# Editing a nanobody against an Arm DNA-binding domain

Our target was an Arm DNA-binding domain-containing protein from Rikenellaceae.

Target sequence: INAVFRKDRLNNQNAAPVHLRLTQNRKLKHISTGVTLNINEWDFENQRVKGQTPELQALQLRIDTKINDRRRKIKRSEALAVNIGNKNCG

Starting nanobody, numbered sequentially along the chain: EVQLVESGGGLVQPGGSLTLSCAASGFTVRGGLMAWYRQAPGKKRELVAGILDRSSRDYMDSVKGRFTISRDNAKNSVYLQMNSLRAEDTAVYYCATESPSGRYSYNRLSLLWGQGTLVTVSS

Predicted complex (target, then binder):
């Protein structure tokens, strides 16, 4: 799972949404973070918000917590699937 | 009126502990982004710790293992437990949240700030 800046979605102000890209049930999926950034505010090398203003830091925090929340949901689903497959229903 | 009020700052010796509190009024802390920032003299304000939604937390590297952010929805408050304090932790600490109009459409997240509480770590 990782954050991606959707360069294919640039608007006329050179801004685009940041989405989470993940594999769920063996399929690639994009989920909105609700964050839109100018292209020059994204660090493509590290895949994170570039910049140190408190507002930009808060946007990175929102992205990170959406990633962490989604990772928790995936781990719970995987744990449930393992438990169902490991349990003897008899 | 939407407001954040910090408290709990003070003078403490290195190695000591403090608990900062941030009381919110006019909005609910539940389900929102709440964060602590700090600003040392002559330095930029920097993110220290943040908490979102239920229990997702993140910390700057220099405070991991020493600081803990928490939220009490019943008291509409957020806390920062600071342990093993060092001289470099000396700063004014601010509580912040996304403003009610703070949904962001173009890198212009608006933050609502408290007045700040001074933490001094000194022998």
């Amino acid at each position: 799972i990782n954050a991606v800046f959707r360069k294919d979605r640039l608007n006329n102000q050179n801004a685009a949404p940041v989405h989470l890209r993940l594999t769920q049930n063996r399929k690639l999926k994009h989920i909105s973070t609700g964050v839109t950034l100018n292209i020059n505010e994204w660090d493509f090398e590290n895949q994170r918000v570039k910049g140190q203003t408190p507002e930009l830091q808060a946007l990175q925090l929102r992205i990170d917590t959406k990633i962490n929340d989604r990772r928790r949901k995936i781990k719970r689903s995987e744990a449930l699937a393992v438990n169902i497959g490991n349990k003897n229903c008899g | 009126e939407v407001q954040l009020v910090e408290s709990g700052g003070g003078l403490v010796q290195p190695g000591g502990s403090l608990t900062l509190s941030c009381a919110a009024s006019g909005f609910t802390v539940r389900g929102g982004l709440m964060a602590w920032y700090r600003q040392a003299p002559g330095k930029k304000r920097e993110l220290v710790a943040g908490i979102l939604d239920r229990s997702s937390r993140d910390y700057m590297d220099s405070v991991k293992g020493r600081f803990t952010i928490s939220r009490d929805n019943a008291k509409n408050s957020v806390y920062l437990q600071m342990n093993s304090l060092r001289a470099e932790d000396t700063a004014v600490y601010y509580c912040a949240t996304e403003s009610p109009s703070g949904r962001y459409s173009y890198n212009r997240l608006s933050l609502l700030w408290g007045q700040g509480t001074l933490v001094t770590v000194s022998s």

Every structure and every verdict on binding here came from a prediction, not a measurement.

## 1. D58A

We began in CDR2 with D58A, which was predicted to bind more tightly than the starting design. The binder's Asp58 had sat near target Asp64, one negative charge facing another. Alanine only brushed the target helix, and the backbone of neighbouring binder Arg57 gained a hydrogen bond to target Asn68. Relief from repulsion was a likely reason. This mutant became the reference, the best design so far and the basis for further edits.

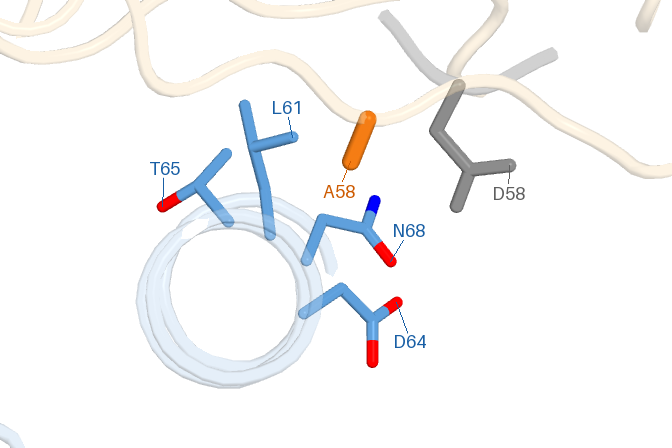
D58A beside target Leu61, Asp64, Thr65 and Asn68, with the old side chain gray, the new one orange and the target's residues blue. Each close-up shows one of several predicted models, with close polar atoms joined by dashes; the description keeps to bonds found in a majority of the models.

## 2. R57T and Y104L

Pairing R57T in CDR2 with Y104L in CDR3 was expected to enhance affinity. Threonine kept the bond to target Asn68, which used the binder's backbone. Tyr104 had rested against target Gly34 and Arg62, whereas leucine found no consistent partner. The contacts did not explain the gain, and both edits were carried forward.

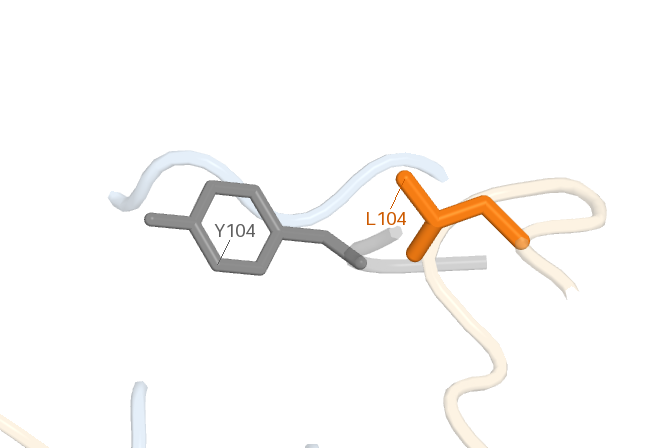
Y104L, with the old binder laid onto the new pose and no target residue near enough to draw.

## 3. A35F

With A35F in CDR1, predicted binding was weaker. Alanine had only grazed target Leu61, while phenylalanine pressed against target Ala58 and Leu61. That may sound attractive, but binder Leu33 lost Leu61, and CDR2 lost contacts with target Thr65 and Asn68. The ring probably made room for itself at its neighbours' expense, and the reference stood.

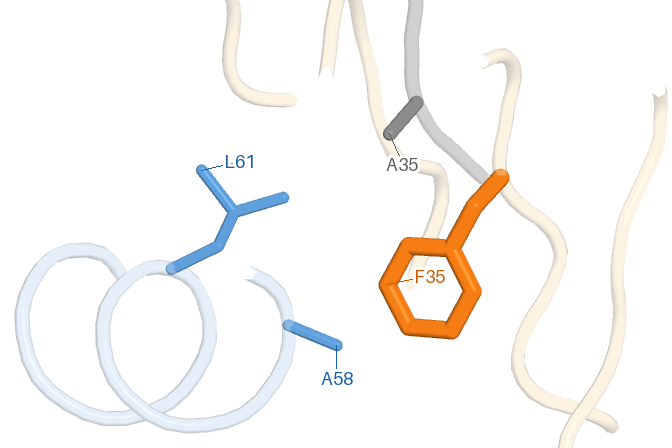
A35F beside target Ala58 and Leu61.

## 4. A58K

Back in CDR2, A58K was expected to reduce affinity. Alanine had lain against target Asp64. Lysine reached target Leu61 too, but formed no salt bridge with Asp64 despite its opposite charge. Meanwhile, binder Leu52 and Ser56 lost their respective contacts with target Arg62 and Asp69, suggesting that the long side chain fitted poorly. Alanine stayed.

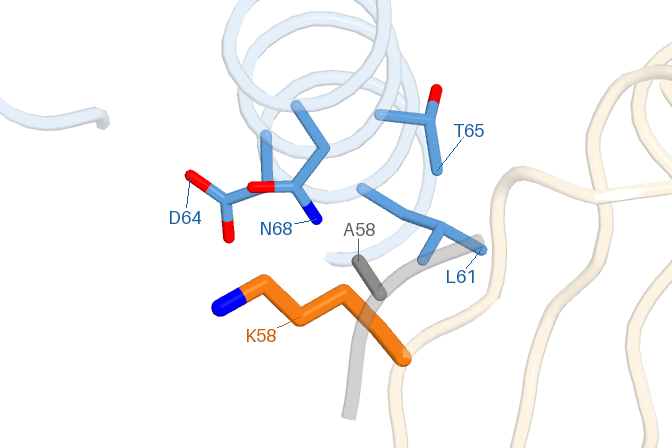
A58K with target Leu61, Asp64, Thr65 and Asn68.

## 5. R54D and L109I

The mutant combining R54D in CDR2 and L109I in CDR3 was predicted to bind more weakly. Arg54 had had no regular partner; aspartate sat near the like charge of target Asp69, which lost its hydrogen bond to binder Ser56. Isoleucine settled against target Glu55 and Leu59, where leucine had only skimmed Glu55. Either edit could have been responsible, and the pair was dropped.

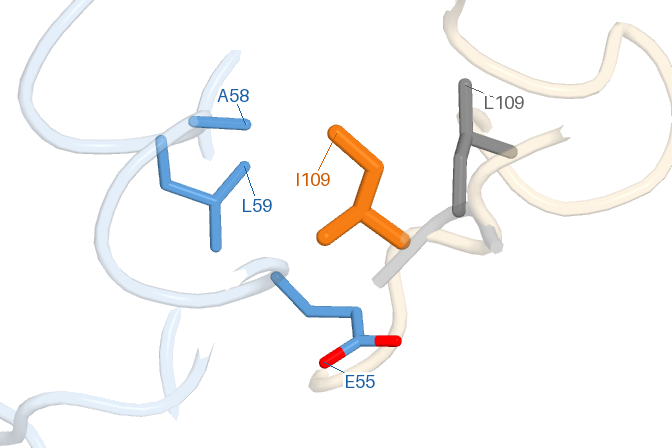
L109I beside target Glu55, Ala58 and Leu59.

## 6. G50W and S56N

Two CDR2 edits, G50W and S56N, made predicted binding far weaker. Gly50 had lain just within reach of target Leu61 and Thr65, while Ser56 had touched Thr65 and hydrogen-bonded to target Asp69. The mutant could not be placed reliably, so its contacts were unknown. Tryptophan might have overfilled the space left by glycine, though the edits were not tested separately. Neither was kept.

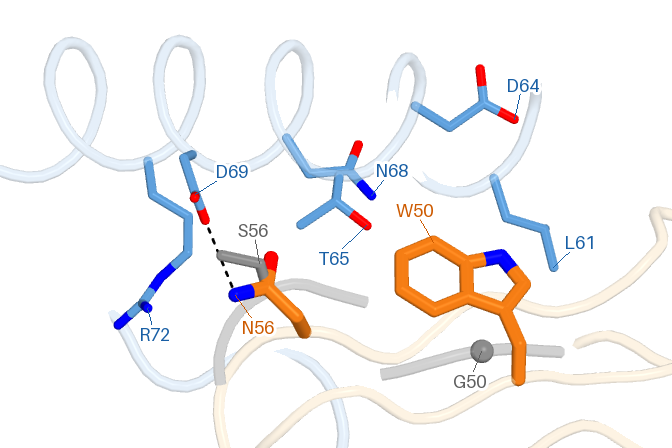
G50W and S56N with target Leu61, Asp64, Thr65, Asn68, Asp69 and Arg72.

## 7. A58N

A58N in CDR2 was predicted to bind more weakly than the reference. Asparagine leaned on target Leu61, where alanine had leaned on Asp64. Along the loop, binder Leu52 lost target Arg62, and the hydrogen bonds to target Asn68 and Asp69 disappeared. Even a modest, uncharged enlargement seemed to unsettle CDR2, and the edit was discarded.

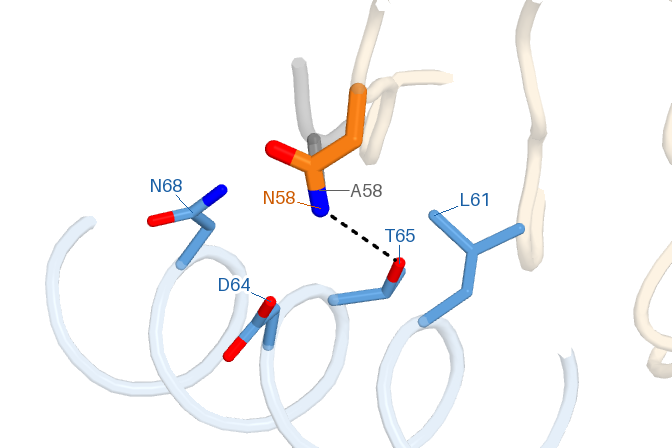
A58N among target Leu61, Asp64, Thr65 and Asn68.

## 8. T57V and R108V

T57V in CDR2 and R108V in CDR3 left predicted binding about the same. Val57 preserved the backbone hydrogen bond to target Asn68. Position 108 exchanged a salt bridge with target Glu41 for packing against target Glu55, Leu56 and Leu59. Other contacts came and went, so gains and losses may have cancelled. The reference was unchanged.

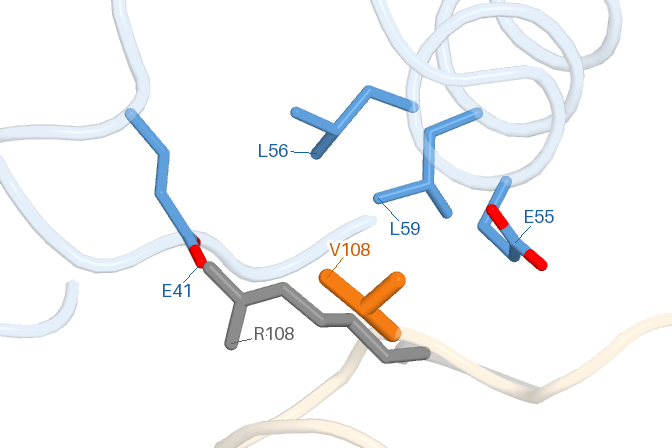
R108V beside target Glu41, Glu55, Leu56 and Leu59.

## 9. A58Q

Predicted binding was weaker for A58Q in CDR2. Glutamine retained alanine's contact with target Asp64 and added target Leu61, but binder Thr57 lost its backbone bond to target Asn68. Alanine stayed, having now outperformed acidic, basic and neutral polar alternatives. The simplest reading was that this spot against the helix suited a small side chain.

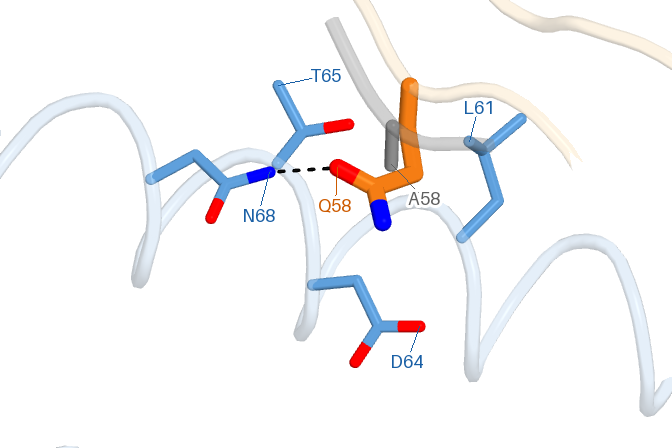
A58Q facing target Leu61, Asp64, Thr65 and Asn68.

## 10. S56R and E98D

Together, S56R in CDR2 and E98D in CDR3 were expected to reduce affinity. Arginine replaced serine's hydrogen bond to target Asp69 with a salt bridge, but also approached target Lys66 and Lys73. The shorter Asp98 kept glutamate's bridge to target Arg62. Repulsion from the lysines or a less comfortable reach to Arg62 might have outweighed the new pairing. Both edits were set aside.

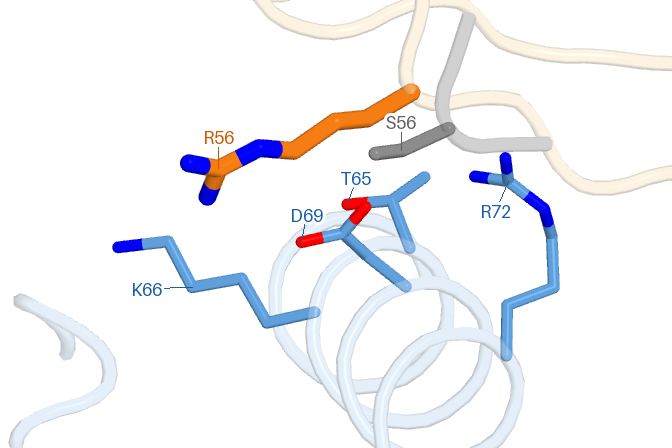
S56R with target Thr65, Lys66, Asp69 and Arg72.

## 11. L33M and R108N

With L33M in CDR1 and R108N in CDR3, predicted binding was stronger. Leu33 had contacted target Leu61 and Arg62; flexible methionine lay against target Ala58 and Leu61, perhaps a better hydrophobic fit. Asn108 gave up arginine's salt bridge to target Glu41 and found no lasting replacement, so that bridge appeared dispensable. Neither edit could claim the gain alone, and both entered the reference.

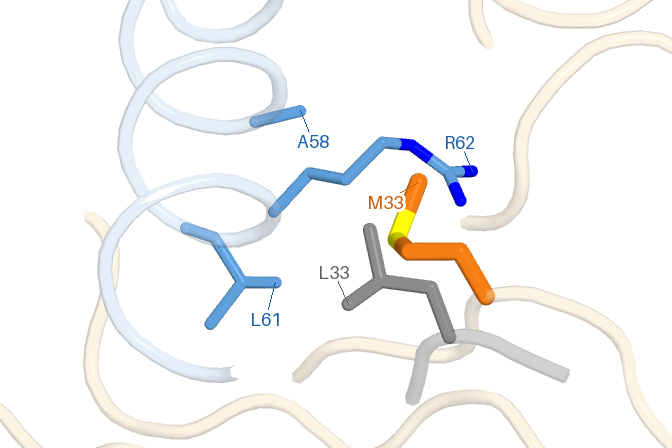
L33M beside target Ala58, Leu61 and Arg62.

## 12. N107G

The CDR3 mutant N107G was predicted to bind more weakly. Asparagine had made no persistent contact in the reference, and glycine added a backbone hydrogen bond to target Glu41. However, binder Leu104 lost its packing against target Leu59, and binder Ser105 its bond to the backbone of target Thr36. Glycine's flexibility may have let the loop rearrange unfavourably. Asparagine was retained.

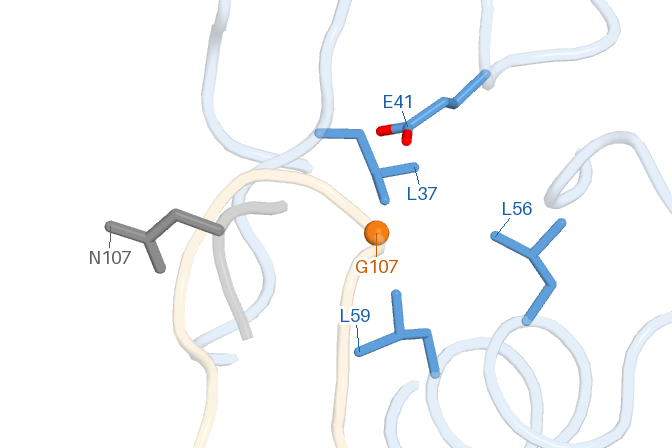
N107G near target Leu37, Glu41, Leu56 and Leu59, with the old binder laid onto the new pose.

## 13. T57W and Y106L

Combining T57W in CDR2 with Y106L in CDR3 was expected to reduce affinity. Tryptophan kept the backbone bond to target Asn68 and reached target Arg72. Tyr106 had hydrogen-bonded to target Asn11 and Gln13, nestled against Ala15 and Leu37, and paired backbones with Thr36. Leucine moved to target Glu41, Glu55, Leu56 and Leu59. Leaving the tyrosine's site was a plausible cost, although CDR2 contacts also shifted. The reference stood.

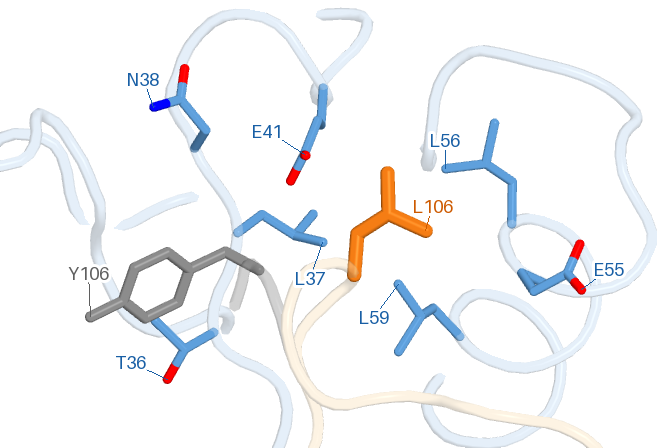
Y106L with target Thr36, Leu37, Asn38, Glu41, Glu55, Leu56 and Leu59.

## 14. G50A and L52S

The mutant carrying G50A and L52S, both in CDR2, was predicted to bind far more weakly. Gly50 had grazed target Leu61, and Leu52 had rested on target Arg62 and Thr65. No trustworthy arrangement emerged for the mutant. Crowding at position 50 or lost contact at 52 could have contributed, and neither edit was kept.

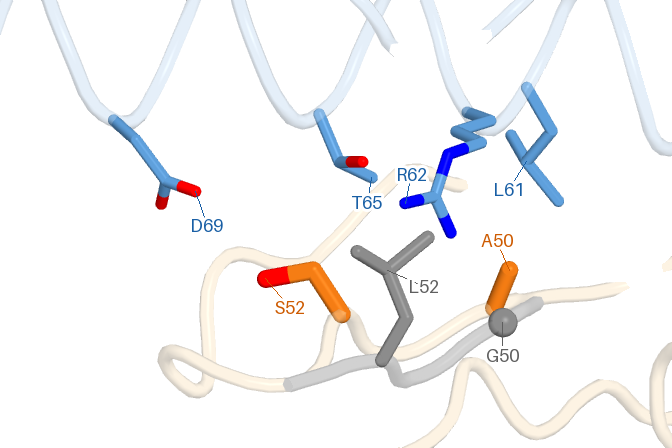
G50A and L52S with target Leu61, Arg62, Thr65 and Asp69.

## 15. A58N and L109Y

A58N in CDR2 plus L109Y in CDR3 was expected to reduce affinity greatly. Asparagine again met target Leu61, and the bond to target Asn68 again vanished. Tyrosine extended leucine's contact with target Glu55 to target Ala58 and Leu59, while binder Leu104 and Ser105 lost their partners. A58N alone had cost less in an earlier reference, hinting that the bulky ring added to the damage. Both were dropped.

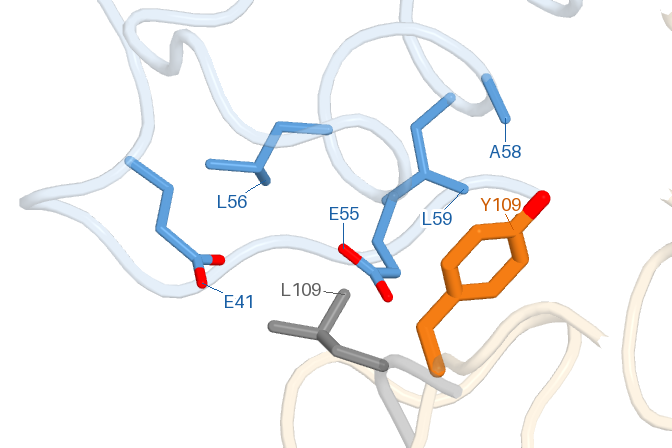
L109Y beside target Glu41, Glu55, Leu56, Ala58 and Leu59.

## 16. M33W and Y106Q

For M33W in CDR1 with Y106Q in CDR3, predicted binding was far weaker. The complex was too uncertain to reveal new contacts. Rigid tryptophan may not have fitted where methionine met target Ala58 and Leu61, and glutamine lacked the ring that had lain by target Ala15 and Leu37. Their effects could not be separated, and the reference remained.

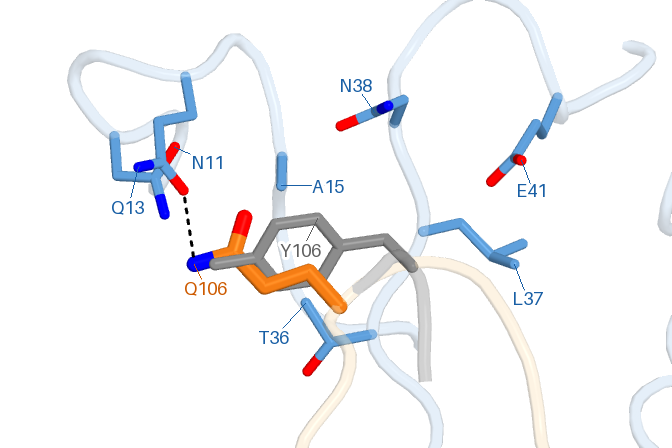
Y106Q with target Asn11, Gln13, Ala15, Thr36, Leu37, Asn38 and Glu41.

## 17. L52D and R54D

The CDR2 mutant with L52D and R54D was predicted to bind more tightly. Where leucine had rested on target Arg62 and Thr65, Asp52 formed salt bridges with target Arg62 and Lys66. Asp54, replacing an unengaged arginine, also bridged to Lys66, though it sat near target Asp69, which lost its bond to binder Ser56. Recall that R54D had made no such bridge alongside L109I. The two acids seemed to suit this basic patch together, and both were kept.

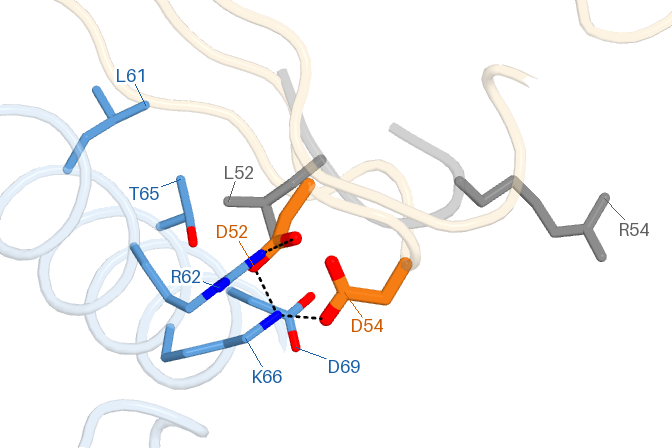
L52D and R54D facing target Leu61, Arg62, Thr65, Lys66 and Asp69.

## What this target wanted from a binder

That mutant was the best overall, predicted to bind far more tightly than the start. It carried L33M, L52D, R54D, R57T, D58A, Y104L and R108N.

Final sequence: EVQLVESGGGLVQPGGSLTLSCAASGFTVRGGMMAWYRQAPGKKRELVAGIDDDSSTAYMDSVKGRFTISRDNAKNSVYLQMNSLRAEDTAVYYCATESPSGRLSYNNLSLLWGQGTLVTVSS

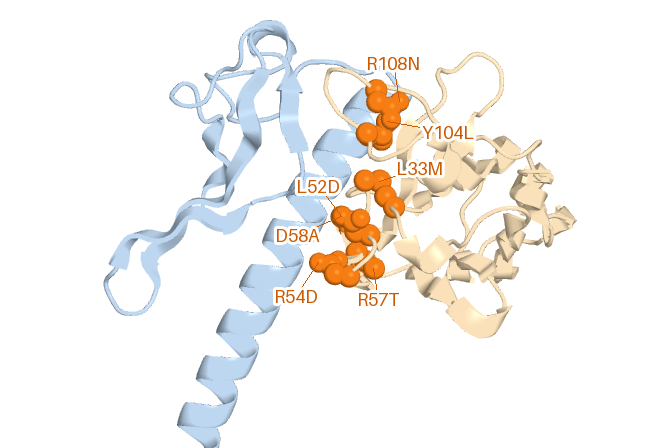
The whole final complex, with the target pale blue, the binder pale orange and side chains that differ from the start as orange spheres.

The predictions favoured a binder that followed the changing chemistry of the target helix. At one end, unedited binder Tyr37, Leu111 and Trp113 surrounded target Pro54. In the middle, hydrophobic binder Met33, Leu47 and Leu104 covered target Ala58, Leu59 and Leu61. Further along, acidic binder Asp52, Asp54 and Glu98 met target Arg62 and Lys66. Away from the helix, binder Tyr106 offered both an aromatic ring and hydrogen bonds to the site around target Gln13 and Thr36.

They also favoured a small alanine at binder position 58, and probably glycine at 50, although that was only edited in pairs. Position 57 bonded through its backbone and appeared more tolerant. The things to avoid were larger side chains at binder positions 35 and 58, and, less certainly, bulky rings at 33 and 109 or the loss of Tyr106. Glycine at 107 was disfavoured too, a reminder that a new contact often came at the price of those around it.